The target is an MmcQ/YjbR family DNA-binding protein from Phenylobacterium.

Target sequence: MVTPDNLRHLALLLPETQEGDDHGKPAFLVGKKIFCTLSEEAAVVRLAAEDQHNLLEDGVIEAIPGYWGRKGWTRVHLPAADEARVKTLPRLAWDGVAPKRIPRP

Starting nanobody, numbered sequentially along the chain: EVQLVESGGGLVQPGRSLTLSCAASGFSVRRKAMGWYRQAPGKQRELVAAIYAEDIQYADSVKGRFTISRDNAKNSIYLQMNSLRPEDTALYYCAAHPLTDEASYWGQGTQVTVSS

Folding the sequences together gives this model.
């Protein structure tokens, strides 16, 4: 299982990423935009539409209901999710919101 | 306990302005996903404006007329509504969507009626 701390470290390796707060939980920003938030057993990442569509898995990786899900916000149940897949998510989310001036790693 | 209380609705003439307020308690509005929604009789609830950090989105029907804003000191969000039209008549709701939680929170709504 990927832990929230594992994802926190992965997110903070991304260029110009800063940690903020969302309801007492870690949130990660680049260019003043949040791309990832973490809770005890879940991560929420903002994904491009194609990535969100390709990654959906009932009970494991699901779009947030309503408007926010349609904007790409996606909830990941960390205990159930594939570790290799989950570890790619911070970079995918970051890439979708990071200013174009920042070189992609 | 999370609560959202809308205020500022009323009856106004077409072309006038109105400011809606949403006071939050039980959480800080800073950097939270929040928005204004509306529902006219017989229609589905629709998004009017949303804010998350500095990312702001508007429904096409209100772009250029409505402005969402956040005041962290008052723990509130606002909707400034200019150039009001009869089709803006609806019950307006404030909503908070803490993305790390499963449920959105909704206020009870404040009525806006635009009529001659």
């Amino acid at each position: 299982m990927v832990t929230p701390d594992n994802l926190r470290h992965l997110a903070l390796l991304l260029p110009e990423t800063q940690e903020g707060d969302d309801h007492g939980k870690p949130a990660f920003l680049v260019g003043k935009k949040i791309f990832c938030t973490l809770s005890e057993e879940a991560a929420v990442v903002r994904l491009a539409a194609e990535d969100q569509h390709n990654l959906l898995e009932d009970g494991v990786i699901e779009a947030i209901p309503g408007y926010w899900g349609r904007k790409g916000w996606t909830r990941v149940h960390l205990p159930a999710a594939d570790e290799a897949r989950v570890k790619t998510l911070p970079r995918l989310a970051w890439d979708g919101v990071a200013p174009k001036r920042i070189p992609r790693p | 306990e999370v609560q959202l209380v809308e205020s500022g609705g009323g009856l106004v003439q077409p072309g006038r302005s109105l400011t809606l307020s949403c006071a939050a308690s039980g959480f800080s509005v800073r950097r939270k996903a929040m928005g204004w929604y509306r529902q006219a009789p017989g229609k589905q609830r629709e998004l009017v404006a949303a804010i998350y950090a500095e990312d702001i989105q508007y429904a096409d029907s209100v772009k250029g007329r409505f402005t969402i804003s956040r005041d962290n000191a008052k723990n509130s969000i606002y909707l400034q509504m200019n150039s009001l039209r009869p089709e803006d008549t609806a019950l307006y709701y404030c909503a908070a969507h803490p993305l790390t939680d499963e449920a959105s929170y909704w206020g009870q709504g404040t009525q806006v009626t635009v009529s001659s």

All structures here are computed rather than measured, so read every effect on binding as a prediction.

## Trial 1: D55Y/L99V

The binder's D55 in CDR2 becomes aromatic, and L99 in CDR3 gets shorter. Their original contacts are unknown because the starting design cannot be placed reliably on the target. In our computational screen, D55Y/L99V is predicted to weaken binding. The variant's placement is also uncertain, so no contact explains the loss. The starting sequence remains the working design.

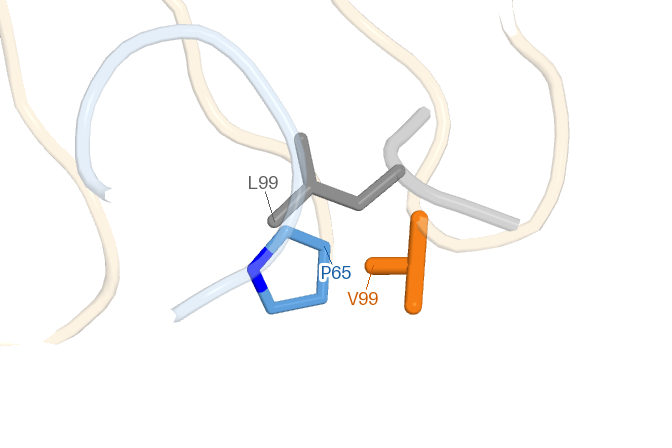
L99V near target P65, with the old binder laid onto the new pose (old side chain gray, new one orange, target residues blue). Dashes in these pictures mark polar contacts in a single prediction; the text counts only contacts that most of the models share.

## Trial 2: H97R/P98D

Two adjacent CDR3 residues, neither with dependable contacts, take on opposite charges. The predicted verdict on H97R/P98D is a large gain, and this becomes the working design.

The binder now has a defined pose. D98 forms a salt bridge with target K25, while R97 hydrogen-bonds to the backbone of target P65, despite the like charge of target R75 nearby. The salt bridge plausibly anchors the loop, although neither mutation can take sole credit.

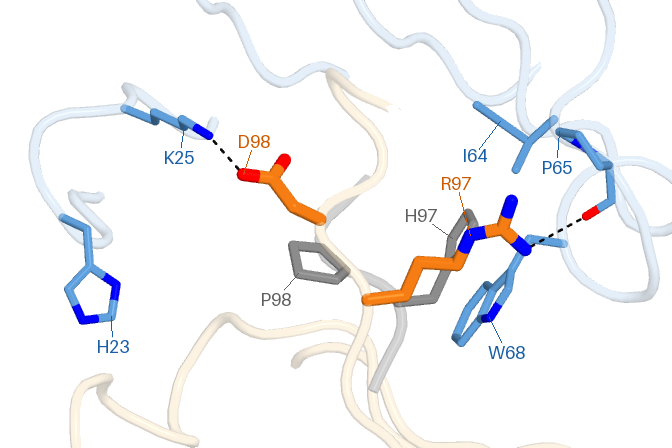
H97R/P98D with target H23, K25, I64, P65 and W68.

## Trial 3: D98W

Tryptophan replaces the aspartate that pairs with target K25. In this binder, D98W sharply reduces predicted binding, so D98 stays.

W98 rests against that lysine but cannot balance its charge, and binder T100 loses its hydrogen bond to the same residue. New salt bridges elsewhere do not compensate, suggesting that this spot needs an acid more than bulk.

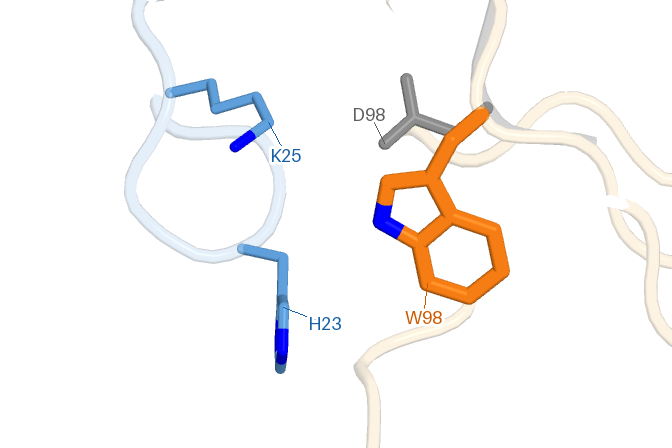
D98W with target H23 and K25.

## Trial 4: M34W/T100V

M34 in CDR1 only grazes target W68. T100 in CDR3 hydrogen-bonds to target K25 and lies against T37, S39 and V44. With M34W/T100V present, the binder's hold is expected to loosen greatly, and the pair is dropped.

W34 still makes little contact. V100 fits against the target and makes a backbone hydrogen bond to its R75, while binder L99 and D101 lose theirs. Position 34 usually faces the nanobody core, so tryptophan may distort the loops, but this trial cannot separate the mutations.

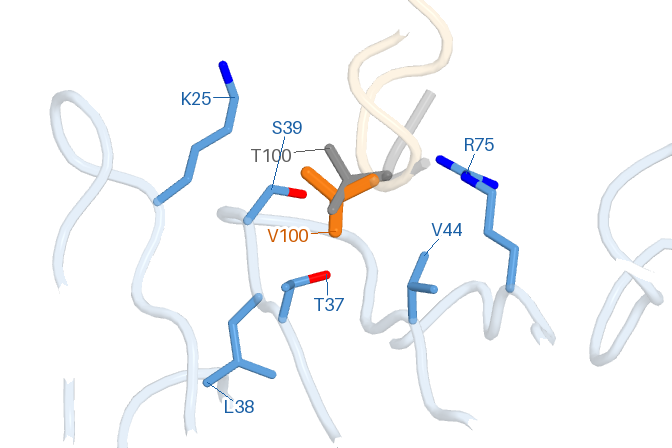
T100V with target K25, T37, L38, S39, V44 and R75.

## Trial 5: L99V/T100W

Binder L99 sits against target V44, I64, W68 and W73, while T100 supplies its hydrogen bond to target K25. The L99V/T100W variant loses a great deal of predicted affinity and is set aside.

No reliable pose remains. Valine may fall short of the hydrophobic patch, or tryptophan may overfill the space that threonine occupied.

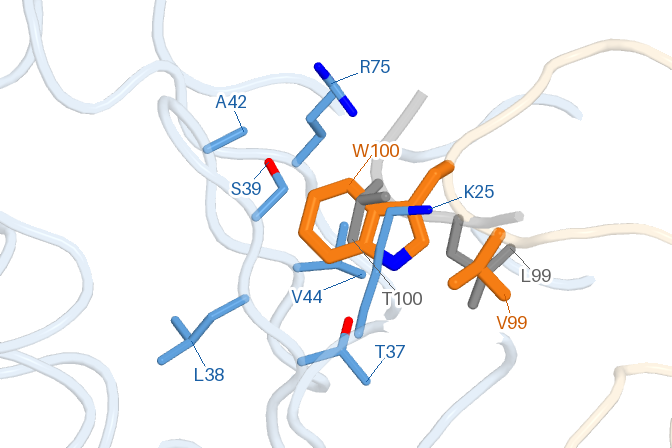
L99V/T100W with target K25, T37, L38, S39, A42, V44 and R75.

## Trial 6: E54D/R97K

Both mutations preserve charge. E54 in CDR2 touches target K32, and R97 hydrogen-bonds to the backbone of target P65. Our screen predicts that E54D/R97K weakens binding severely, so the working design stands.

The model no longer places the binder with confidence, leaving the cause unclear. Both replacements are shorter, a reminder that keeping a charge need not preserve reach or geometry.

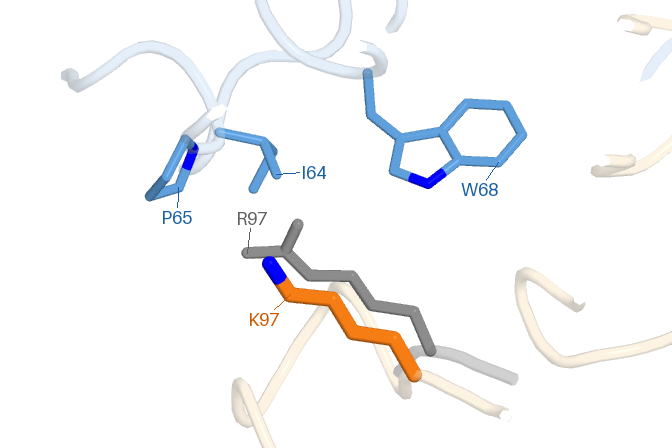
R97K with target I64, P65 and W68.

## Trial 7: I51W/L99M

I51 in CDR2 just brushes target W68, while L99 occupies the hydrophobic patch and makes a backbone hydrogen bond to target R75. The computed verdict on I51W/L99M is a large loss, and neither is kept.

M99 covers the same patch without that bond, and W51 remains marginal. The binder also loses contacts with target H23 and Y67. Such scattered losses suggest a shifted pose, perhaps to accommodate the tryptophan.

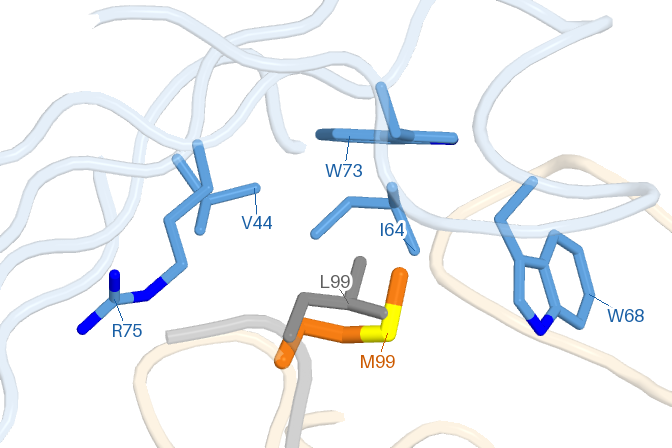
L99M with target V44, I64, W68, W73 and R75.

## Trial 8: R31N/T100V

R31 in CDR1 hydrogen-bonds to the backbone of target D21, and T100 still bonds to target K25. In this binder, R31N/T100V boosts predicted binding, and both mutations enter the working design.

N31 keeps the backbone bond and adds contact with target I34. V100 gives up threonine's hydroxyl but nestles among target K25, L38, S39, A42, A43 and V44, with a backbone hydrogen bond to R75. This partly nonpolar surface may suit valine. Since T100V also appears in trial 4, M34W now looks the likelier cause of that loss.

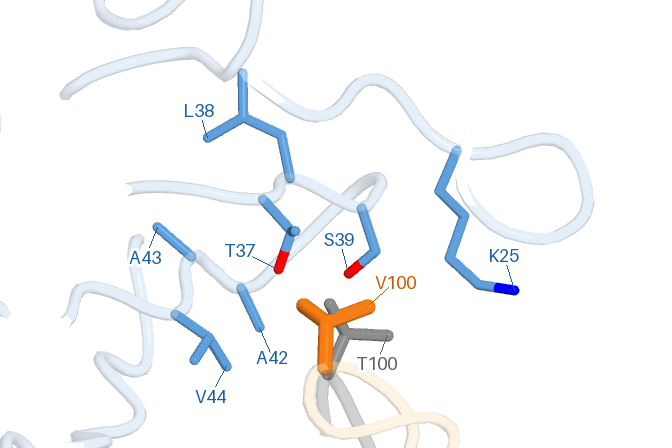
T100V with target K25, T37, L38, S39, A42, A43 and V44.

## Trial 9: Y52F/E102V

Y52 in CDR2 hydrogen-bonds to target D22 and touches I34, W68 and W73. E102 in CDR3 leans on target R75. Once Y52F/E102V is present, the modelled hold loosens markedly, so the pair is discarded.

F52 retains only the two tryptophan contacts, and binder N31 loses its bond to target D21. V102 still meets target R75 but offers no opposing charge. Losing either the hydroxyl or the acid could account for the result.

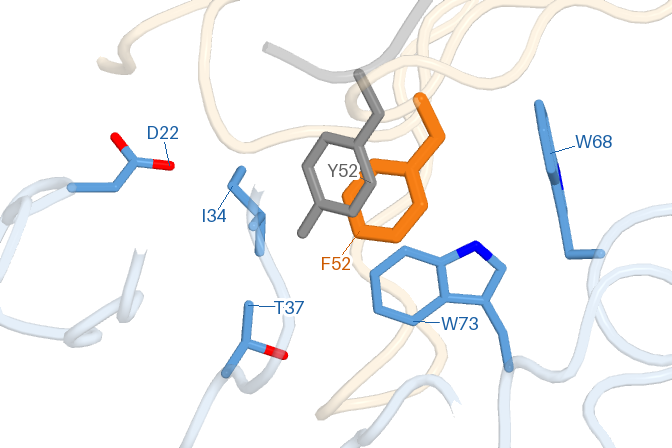
Y52F with target D22, I34, T37, W68 and W73.

## Trial 10: N31Y/R97V

Binder N31 contacts target D21 and I34. R97, which lost its hydrogen bond in trial 8, now only skims target I64, P65 and W68. The N31Y/R97V variant gains predicted affinity and becomes the working design.

Y31 spreads across target G20, D21, D22, A27 and I34, whereas V97 has no consistent partner. A broad ring covering these strands is a plausible source of the gain, though removing a positive charge from CDR3 may also help.

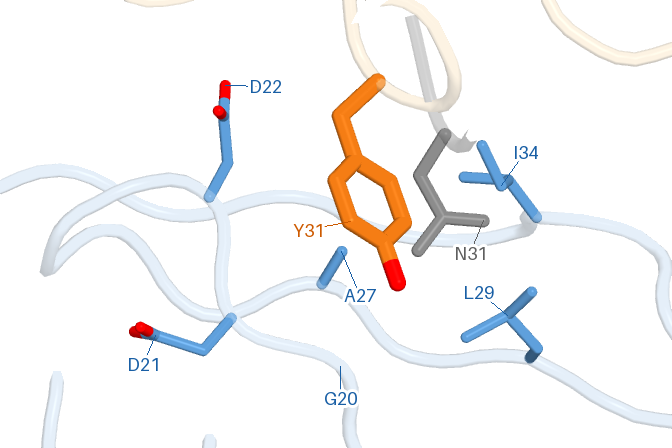
N31Y with target G20, D21, D22, A27, L29 and I34.

## Trial 11: R30Q

R30 in CDR1 makes only glancing contact with target L29, K32 and I34. In the computational screen, R30Q is predicted to strengthen binding, and it is carried forward.

Q30 lightly touches target L29 and I34 and adds nothing new, so the contacts do not explain the gain. One possibility is relief of mild repulsion between the arginine and target K32.

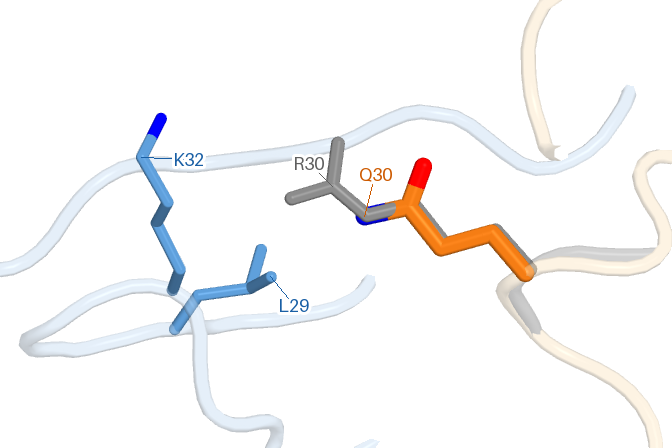
R30Q with target L29 and K32.

## Trial 12: A33W

The small A33 in CDR1 sits directly against target W68. For A33W, the predicted verdict is a large loss, so alanine stays.

W33 still meets that tryptophan, and CDR2 picks up contacts, but binder L99 loses target I64 and binder V100 loses target A42. The extra bulk probably nudges CDR3 out of its seat.

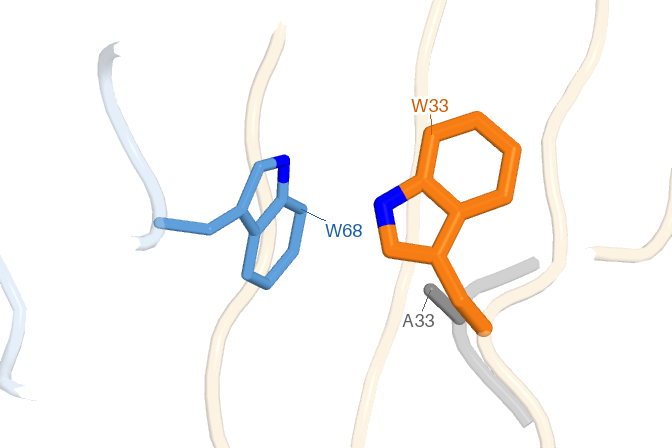
A33W with target W68.

## Trial 13: Y31E/Y52L

Two binder rings are replaced: Y31, which covers the strands around target D21 and I34, and Y52, which rests on target W68 and W73. In this binder, Y31E/Y52L greatly reduces computed binding, and both tyrosines are retained.

The variant has no trustworthy pose to inspect. Lost aromatic surface is a likely cause, and E31 would also bring an acid near target D21 and D22.

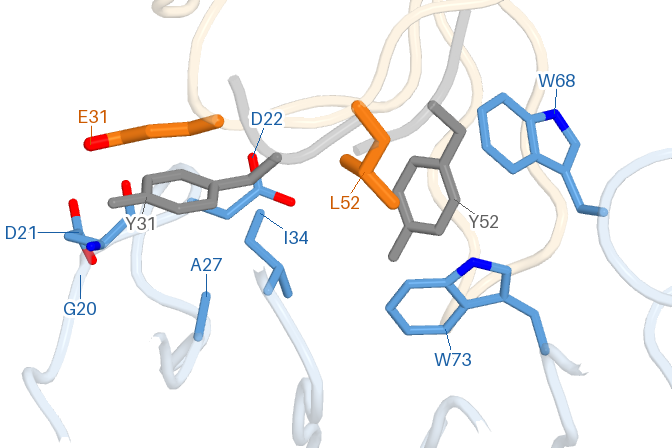
Y31E/Y52L with target G20, D21, D22, A27, I34, W68 and W73.

## Trial 14: S28L/Q30F

In CDR1, S28 makes a backbone hydrogen bond to target D22, and Q30 scarcely reaches target L29 and I34. With S28L/Q30F in place, the binder's hold is expected to loosen, and the working design is unchanged.

L28 keeps the bond and touches target H23, while F30 settles onto target L29 and I34. However, binder Y31 loses contact with target D21, so the added packing may come at the expense of the tyrosine's fit.

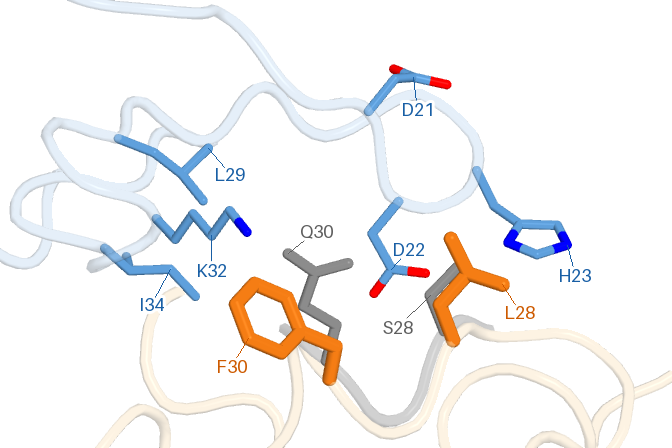
S28L/Q30F with target D21, D22, H23, L29, K32 and I34.

## Trial 15: Y31K/E102Q

Binder Y31 lies across the target's strands, and E102 by now forms a salt bridge with target R75. The Y31K/E102Q variant is predicted to lose much of its affinity and is not adopted.

K31 hardly engages target D21 and D22, despite their opposite charge. Q102 stays against target R75 without the salt bridge. Both the missing ring and the missing charge pair probably contribute.

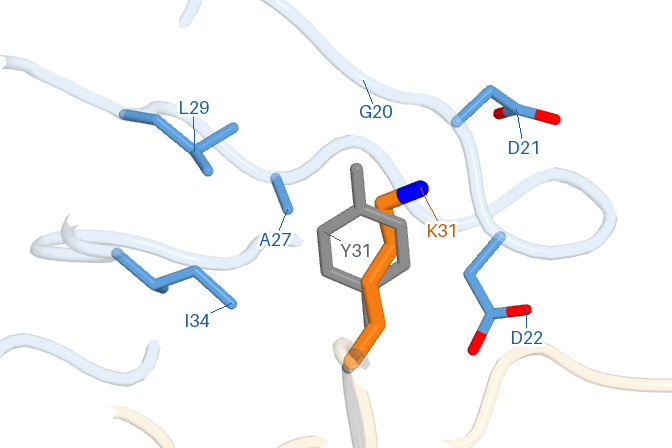
Y31K with target G20, D21, D22, A27, L29 and I34.

## Trial 16: D101Y

D101 in CDR3 forms a salt bridge with target K25 and a hydrogen bond to target S39. Our screen predicts that D101Y weakens binding substantially, so the aspartate remains.

Y101 touches both residues but makes neither polar interaction, and neighbouring V100 loses target L38, A42 and A43. The small acid appears both to match the lysine and to keep the valine seated.

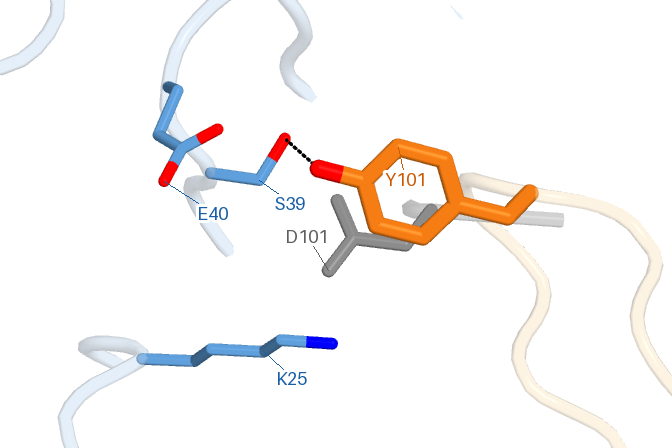
D101Y with target K25, S39 and E40.

## What this target wants

The best design overall comes from trial 11. It carries R30Q/R31Y/H97V/P98D/T100V relative to the start, has a confidently modelled interface, and is predicted to bind far better.

Final sequence: EVQLVESGGGLVQPGRSLTLSCAASGFSVQYKAMGWYRQAPGKQRELVAAIYAEDIQYADSVKGRFTISRDNAKNSIYLQMNSLRPEDTALYYCAAVDLVDEASYWGQGTQVTVSS

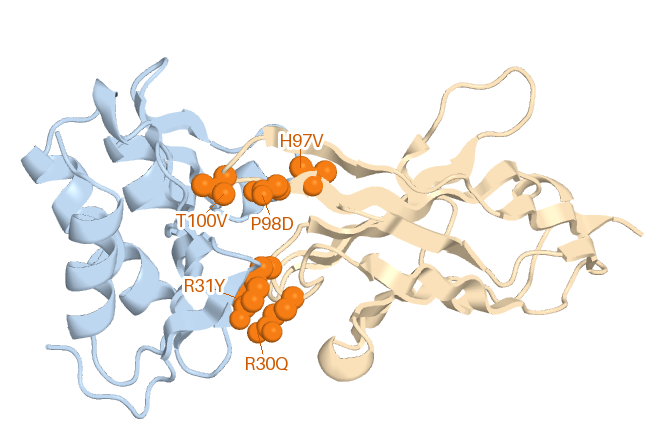
The whole final complex, with the target pale blue, the binder pale orange and side chains that differ from the start as orange spheres.

In CDR3, the predictions favor small acids at 98 and 101 facing target K25, each supported by a single mutation. Paired mutations more tentatively support glutamate at 102 against target R75, leucine at 99 against target I64, and a compact valine at 100 near target L38 and V44.

In CDR1 and CDR2, they favor neutral glutamine at 30 and a small residue at 33 against target W68. They also favor tyrosine at 31 across the target's strands and at 52 against its W68 and W73, although that evidence again comes from pairs.

The predictions argue against replacing the CDR3 acids with neutral residues, trading the ring at 31 for a charge, or enlarging 33. Tryptophan at 34, 51 or 100 and added hydrophobic bulk at 28 and 30 appear only in losing pairs, so these are also best avoided.